Client: The target is a T9SS type A sorting domain-containing protein from Lentimicrobium sp., possibly just one domain of it.

Target sequence: MDFQTGTDQQYPLFASQLNIFPNPVNASGNFSFNAPGSGTAELSLFDLAGKKVAHNSLPISTPGMRSLALNQVFGNLKAREGLYILEVKSDEFRVSGKAIIE

Starting minibinder: HLSKKEKEALMDKIIKRLVSTASGYIGEIAKSEAPYKSIEEAVSINQKFFVHAVQDSGYVNLNSEEDRKLALKLLEKLKKALYKDFEEKKAQ

Predicted starting complex, target first:
């Protein structure tokens, strides 16, 4: 059977829309994403346990691509070396990417 | 190159690692003020880690329909395992 097509659109876990560079990254690292609209974005960093280890809110005044520094968003990030998920979400969109912090 | 059975075994190994890693935090969630909202978020994040780990293995091609269907099956298995651990700890 030509099975259940289109599941990617209902399951955004397969799409990465946030880039972290360099990756591996340190406190000076950056990330970029496309904001499809304006509004307040919640930015969160999650460890391998799924625990939110850093958080901030940012206004998005202009839609489009942007780059932000991790240390500007999260301050003096005291994250252990390892693998993390960086998520940006608002009422209008949600994007995430893998960060390897060293 | 891996067979479907071997890909499933790889994914099961990833699930076991993720559940083990999350176990302490799941215990904290079970005792928290808003346990159901917190567990929902933790499950979602662990599913993202699963996808990344599967892709990083180099053995699974999520552009392949067969591999994608298998990954979706195992994502649901991961979700169930995390909620099972949560419910067990909430009952303690």
């Amino acid at each position: 059977m030509d099975f259940q097509t289109g599941t990617d659109q209902q399951y955004p876990l397969f799409a990465s829309q946030l880039n972290i560079f360099p990756n591996p990254v340190n406190a000076s690292g950056n990330f970029s994403f496309n904001a499809p609209g304006s509004g307040t974005a919640e930015l969160s960093l999650f460890d391998l346990a799924g625990k939110k280890v850093a958080h901030n809110s940012l206004p998005i005044s202009t839609p489009g691509m942007r780059s932000l520094a991790l240390n500007q968003v999260f301050g003096n990030l005291k994250a252990r070396e390892g693998l993390y998920i960086l998520e940006v979400k608002s009422d209008e969109f949600r994007v995430s990417g893998k960060a390897i912090i060293e | 190159h891996l067979s479907k059975k071997e890909k499933e075994a790889l994914m099961d190994k990833i699930i076991k690692r993720l559940v083990s890693t999350a176990s302490g935090y799941i215990g904290e969630i079970a005792k928290s003020e808003a346990p159901y909202k917190s567990i929902e978020e933790a499950v979602s994040i662990n599913q993202k880690f699963f996808v990344h780990a599967v892709q990083d293995s180099g053995y699974v091609n999520l552009n392949s329909e067969e591999d994608r269907k298998l990954a979706l099956k195992l994502l649901e298995k991961l979700k169930k395992a995390l909620y099972k651990d949560f419910e067990e700890k909430k009952a303690q």

Consultant: Every structure and outcome here is a computed prediction, with no assay behind it.

Client: Is the V51T+L75F variant a weaker or stronger partner for the target?

Consultant: Weaker, by prediction, and no reliable bound arrangement emerges. In the starting design, binder Val51 on helix 2 and Leu75 on helix 3 both rest against target Leu13 and Phe14, and Leu75 also reaches Tyr11. Threonine puts a hydroxyl into this oily patch and phenylalanine adds bulk, so either could be responsible.

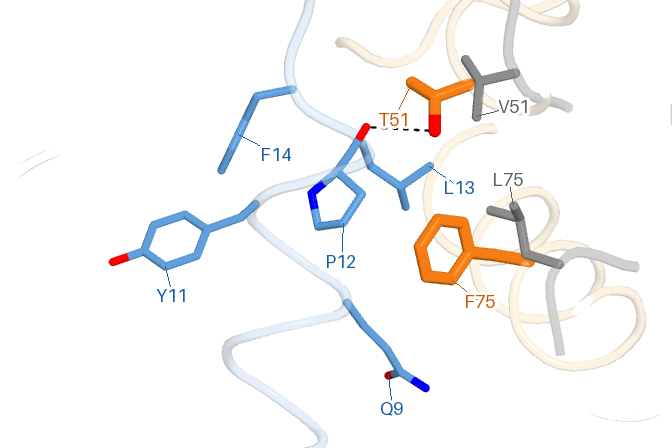
V51T+L75F near target Tyr11, Leu13 and Phe14, with old side chains gray, new ones orange and target residues blue. These views use one predicted model apiece and draw its polar contacts as dashes; some don't hold up in repeat predictions, and the text doesn't count them.

Client: Is binding preserved in the A42K variant?

Consultant: No, it's predicted to fall sharply. Binder Ala42, on helix 2, only grazes Gly50 in a target loop, and with lysine there is no dependable placement. A long, charged side chain probably cannot fit so close to the loop's backbone.

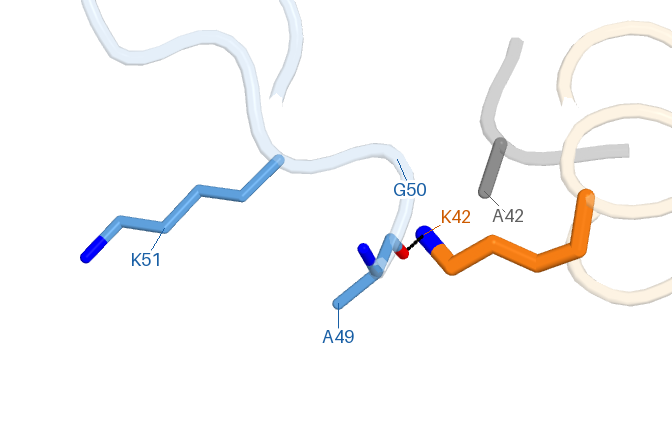
A42K beside target Ala49, Gly50 and Lys51.

Client: Rank Y25G+R68A against the current lead: which binds more strongly?

Consultant: The lead, still the starting design, by a wide predicted margin. Binder Tyr25 on helix 1 covers target Ala49, Gly50 and Lys51, while Arg68 on helix 3 leans on target Phe14. The variant strips away both large side chains and has no convincing docked structure. Glycine may also loosen the helix, but the mutations' shares can't be separated.

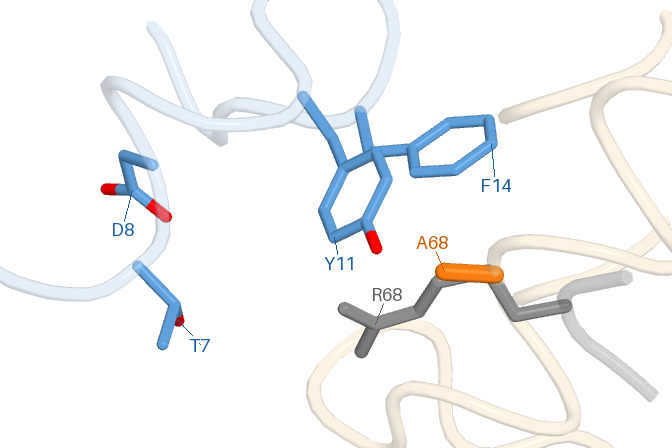
R68A near target Thr7, Asp8, Tyr11 and Phe14.

Client: Can you tell me whether V51F damages the interface?

Consultant: Yes, modelled binding suffers badly, leaving no trustworthy complex. Phenylalanine is hydrophobic like the binder's Val51, but much larger. The space against target Leu13 and Phe14 seems to call for a compact side chain.

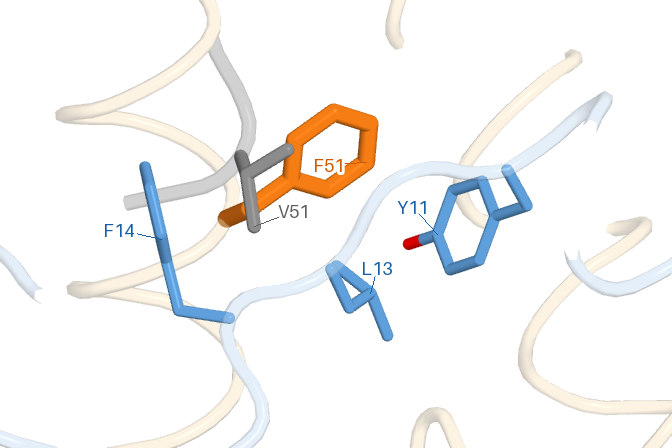
V51F beside target Tyr11, Leu13 and Phe14.

Client: Does A22S make a weaker or stronger partner?

Consultant: Stronger, the prediction says, so it becomes the lead. Binder Ala22 on helix 1 sits against target Ala49, whereas serine only brushes Leu48 and Ala49. Binder Asn46 also loses its hydrogen bond to the backbone of target Ala49. A small hydroxyl could suit a spot near exposed backbone, but these contacts don't explain the gain.

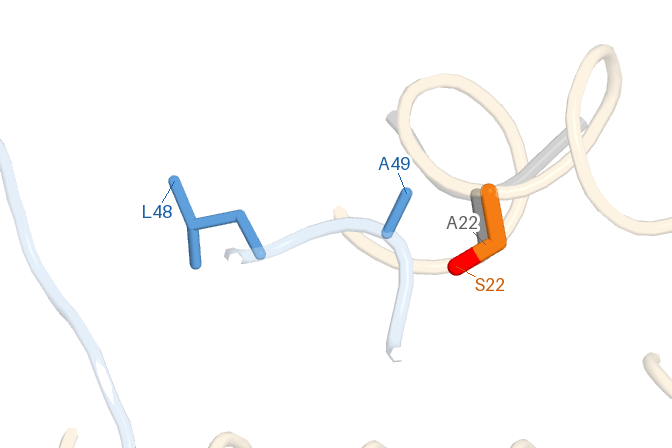
A22S next to target Leu48 and Ala49.

Client: Is binding preserved with I45N+Q47M?

Consultant: No, it's expected to drop steeply, and the binder's position becomes uncertain. On binder helix 2, Ile45 nestles against target Phe46, Gly50 and Ile85, and Gln47 touches target Leu13. Putting a polar amide in isoleucine's hydrophobic seat is a plausible cause, though methionine's part isn't isolated.

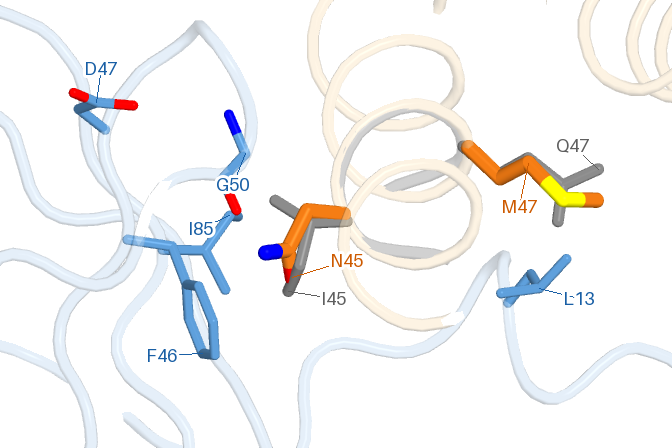
I45N+Q47M laid onto the earlier design's pose, near target Leu13, Phe46, Gly50 and Ile85.

Client: Which ranks higher for binding, Y25H+F49H or the current lead?

Consultant: The lead is predicted to be far stronger. Binder Tyr25 lies along the target's Ala49 to Lys51 stretch, and Phe49 on binder helix 2 fits among target Asp47, Leu48, Leu83, Tyr84 and Ile85. Histidine keeps a ring at each site, but a smaller, more polar one. The variant finds no firm placement, perhaps because it loses hydrophobic surface at one or both.

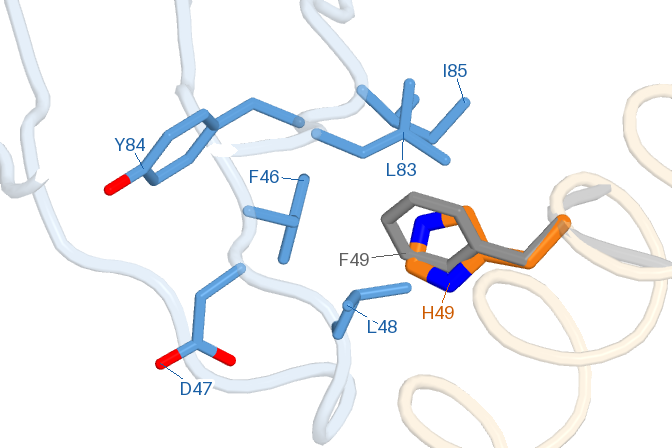
F49H laid onto the earlier design's pose, among target Asp47, Leu48, Leu83, Tyr84 and Ile85.

Client: Does F49R damage the interface?

Consultant: Yes, severely, according to the prediction, which yields no credible complex. Arginine might seem a match for target Asp47, but binder Phe49 otherwise has largely hydrophobic neighbors, including target Leu48, Leu83 and Ile85. Burying a charge among them probably costs more than any pairing could repay.

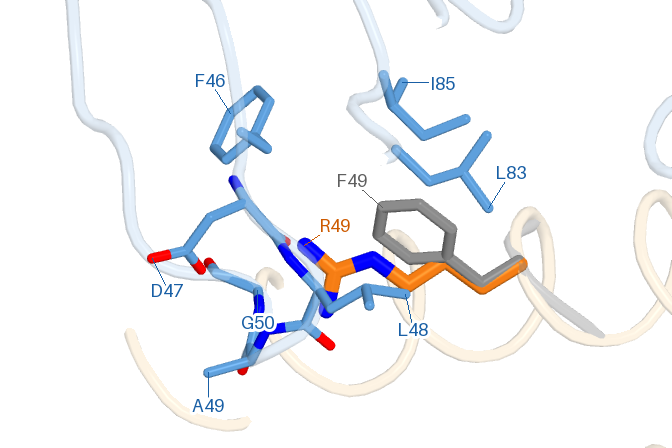
F49R laid onto the earlier design's pose, near target Asp47, Leu48, Leu83 and Ile85.

Client: Is R68W a weaker or stronger partner?

Consultant: Much weaker, as modelled. In the lead, binder Arg68 lies against target Thr7, Tyr11 and Phe14, while the tryptophan variant has no well-defined docking. Aromatic neighbors don't guarantee room for another ring. Arginine's flexible chain and charged tip may fit this edge in a way rigid tryptophan cannot.

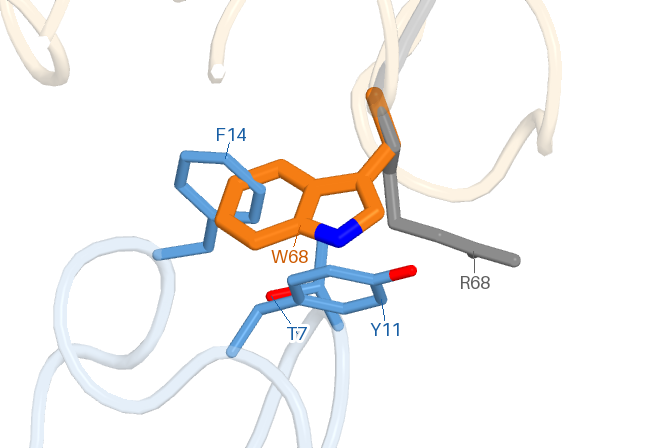
R68W laid onto the earlier design's pose, beside target Thr7, Tyr11 and Phe14.

Client: Does K48L preserve binding?

Consultant: Yes, predicted binding is essentially preserved, and the lead stays. Binder Lys48 on helix 2 touches Ile85 and Ser96 on the target's strands, whereas leucine touches Ile85 and Arg94. Binder Ser44 gains a hydrogen bond to target Arg94, and binder His52 gains one to Ser96 along with contact with Ile85. However, binder Ile45 loses target Ile85 and binder Gln47 loses target Leu13. The changes seem to cancel, and the lysine's charge looks dispensable.

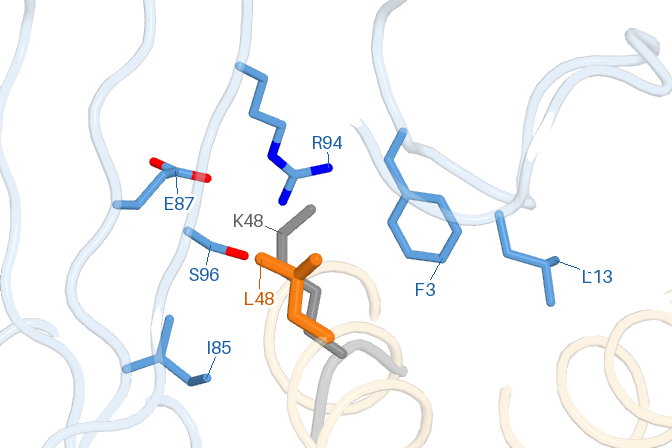
K48L near target Ile85, Glu87, Arg94 and Ser96.

Client: Rank L62W against the current lead: which binds more strongly?

Consultant: Neither; the predictions look equivalent, so the mutation isn't kept. Leu62, in a binder loop, touches target Phe14, while tryptophan makes no lasting contact. Binder Gln47 and Arg68 also lose touch with target Leu13 and Phe14, respectively. These particular contacts appear to be expendable here.

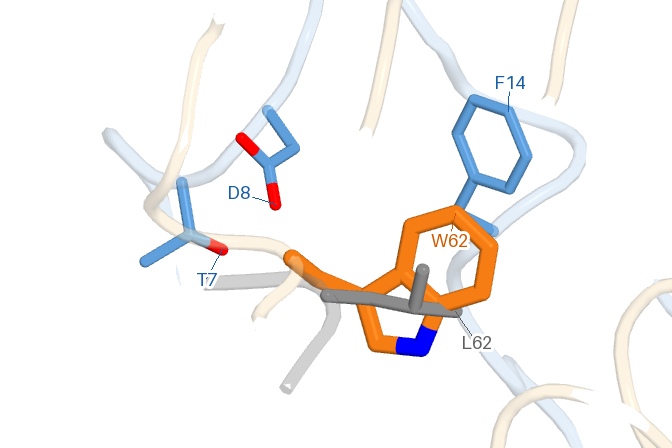
L62W near target Thr7, Asp8 and Phe14.

Client: Would E65K damage the interface?

Consultant: No, computed binding holds about level, and the lead is unchanged. Neither glutamate nor lysine at this position on binder helix 3 keeps in contact with the target, which is probably why reversing the charge matters so little.

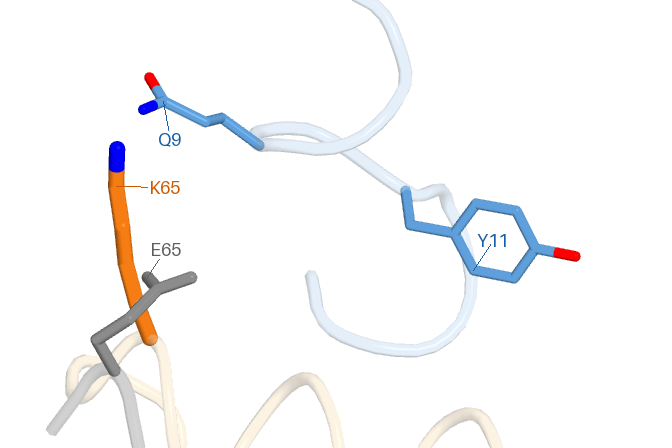
E65K with target Gln9 and Tyr11.

Client: Is I45Y+L75M a weaker or stronger partner?

Consultant: Far weaker in the prediction, with no reliable binding arrangement. Binder Ile45 fits against target Phe46, Gly50 and Ile85, and binder Leu75 against target Leu13 and Phe14. Tyrosine may crowd the first site, and flexible methionine may fill the second less well. Both mutations at position 45 come paired with others, so the case for isoleucine is only suggestive.

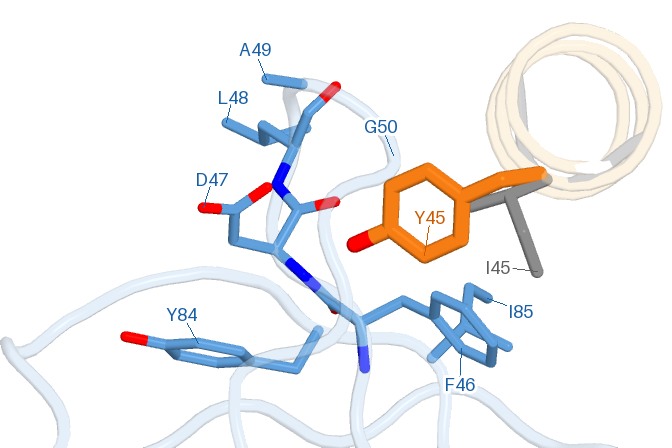
I45Y laid onto the earlier design's pose, near target Phe46, Gly50 and Ile85.

Client: Is binding preserved in the Y25W variant?

Consultant: No, it's predicted to be greatly reduced, and the docking becomes doubtful. Binder Tyr25 lies over target Ala49, Gly50 and Lys51, and tryptophan is broader and lacks its hydroxyl. Given the earlier variants containing glycine and histidine there, the loop seems to favor tyrosine's particular shape, although only this step tests the position alone.

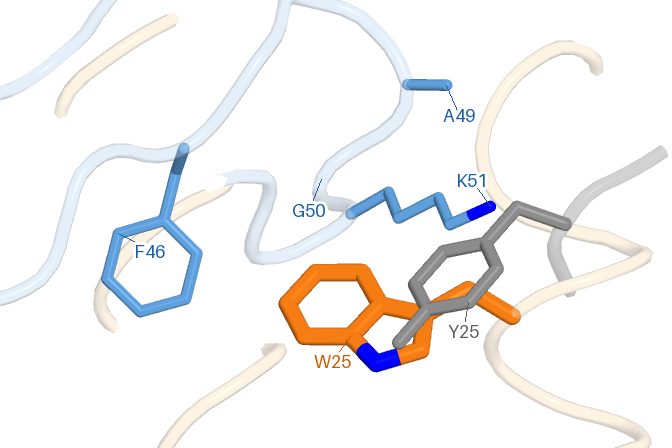
Y25W beside target Phe46, Ala49, Gly50 and Lys51.

Client: Rank K48E+H52Y against the current lead: which binds more strongly?

Consultant: The variant is predicted to be stronger, and both mutations join A22S in the lead. Binder Glu48 keeps the lysine's contact with target Ile85, forms a salt bridge with Arg94 and turns the Ser96 contact into a hydrogen bond. Also on helix 2, binder His52 touches only target Lys98, while tyrosine spreads over Ile85, Gly97 and Lys98. Binder Gln47 loses target Leu13. Charge pairing and wider ring coverage could both help, but neither mutation can be credited alone.

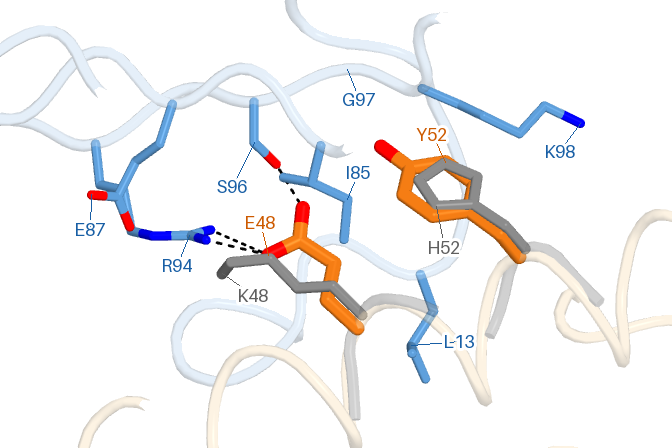
K48E+H52Y near target Ile85, Arg94, Ser96, Gly97 and Lys98.

Client: Can you tell me whether Q55E damages the interface?

Consultant: No, binding is expected to stay about the same, and the lead keeps glutamine. Binder Gln55 on helix 2 just skims target Phe14, and glutamate has no persistent contact. There seems to be little to lose, and the new charge finds no partner on the target.

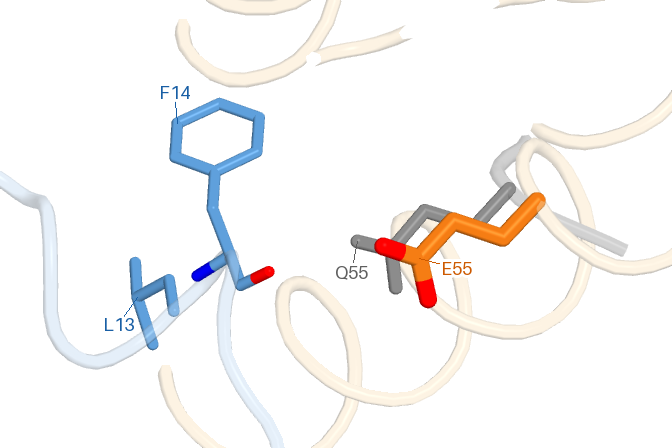
Q55E near target Leu13 and Phe14.

Client: Is A42N a weaker or stronger partner?

Consultant: Stronger, by prediction, so it's carried forward. Where binder Ala42 only grazes target Gly50, asparagine hydrogen-bonds to the backbone of target Ala49, and binder Ser22 now bonds to that backbone too. Set beside the lysine result, this suggests room for a short, neutral polar group but not a long, charged one.

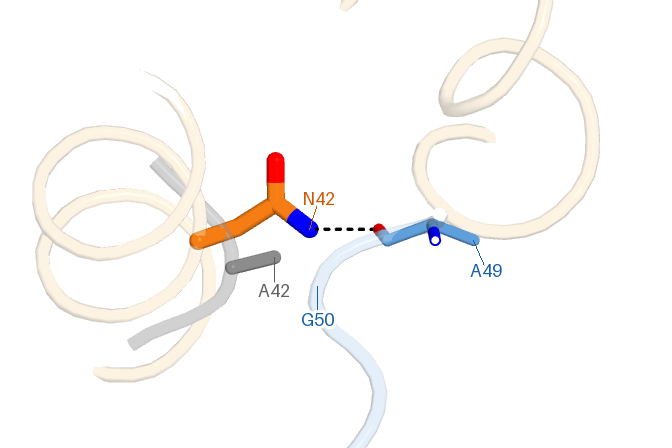
A42N beside target Ala49 and Gly50.

Client: Which design comes out best overall?

Consultant: The one carrying A22S+A42N+K48E+H52Y. It is predicted to bind far better than the starting design, with a confidently modelled interface.

Final sequence: HLSKKEKEALMDKIIKRLVSTSSGYIGEIAKSEAPYKSIEENVSINQEFFVYAVQDSGYVNLNSEEDRKLALKLLEKLKKALYKDFEEKKAQ

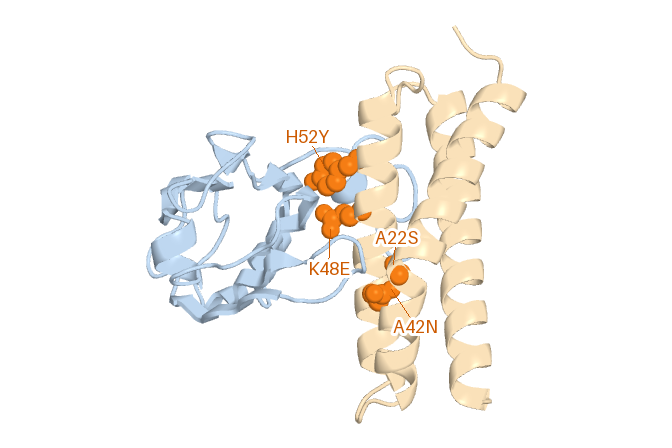
The whole final complex, with the target pale blue, the binder pale orange and side chains that differ from the start as orange spheres.

Client: What does this target want from a binder?

Consultant: The predictions favor a closely fitted hydrophobic center. Binder Phe49 sits among target Leu48, Leu83, Tyr84 and Ile85, with binder Ile45 against target Phe46 and Ile85. Along the target's Ala49 to Lys51 loop, they favor tyrosine at binder position 25, and small polar side chains, Ser22 and Asn42, that hydrogen-bond to the backbone.

On the target's strands, they favor binder Glu48 and Tyr52 together, the acid pairing with Arg94 and the ring covering Ile85, Gly97 and Lys98. Binder Glu41 and Asp56 form salt bridges with target Lys52 and Lys98, though neither is varied here. Around target Phe14, they favor keeping compact Val51 and flexible Arg68 on the binder, and probably Leu75.

They argue against burying a charge at binder position 49, placing lysine at 42, or forcing bigger rings into 25, 51 or 68. Binder positions 55, 62 and 65 tolerate the mutations tried, with no predicted gain.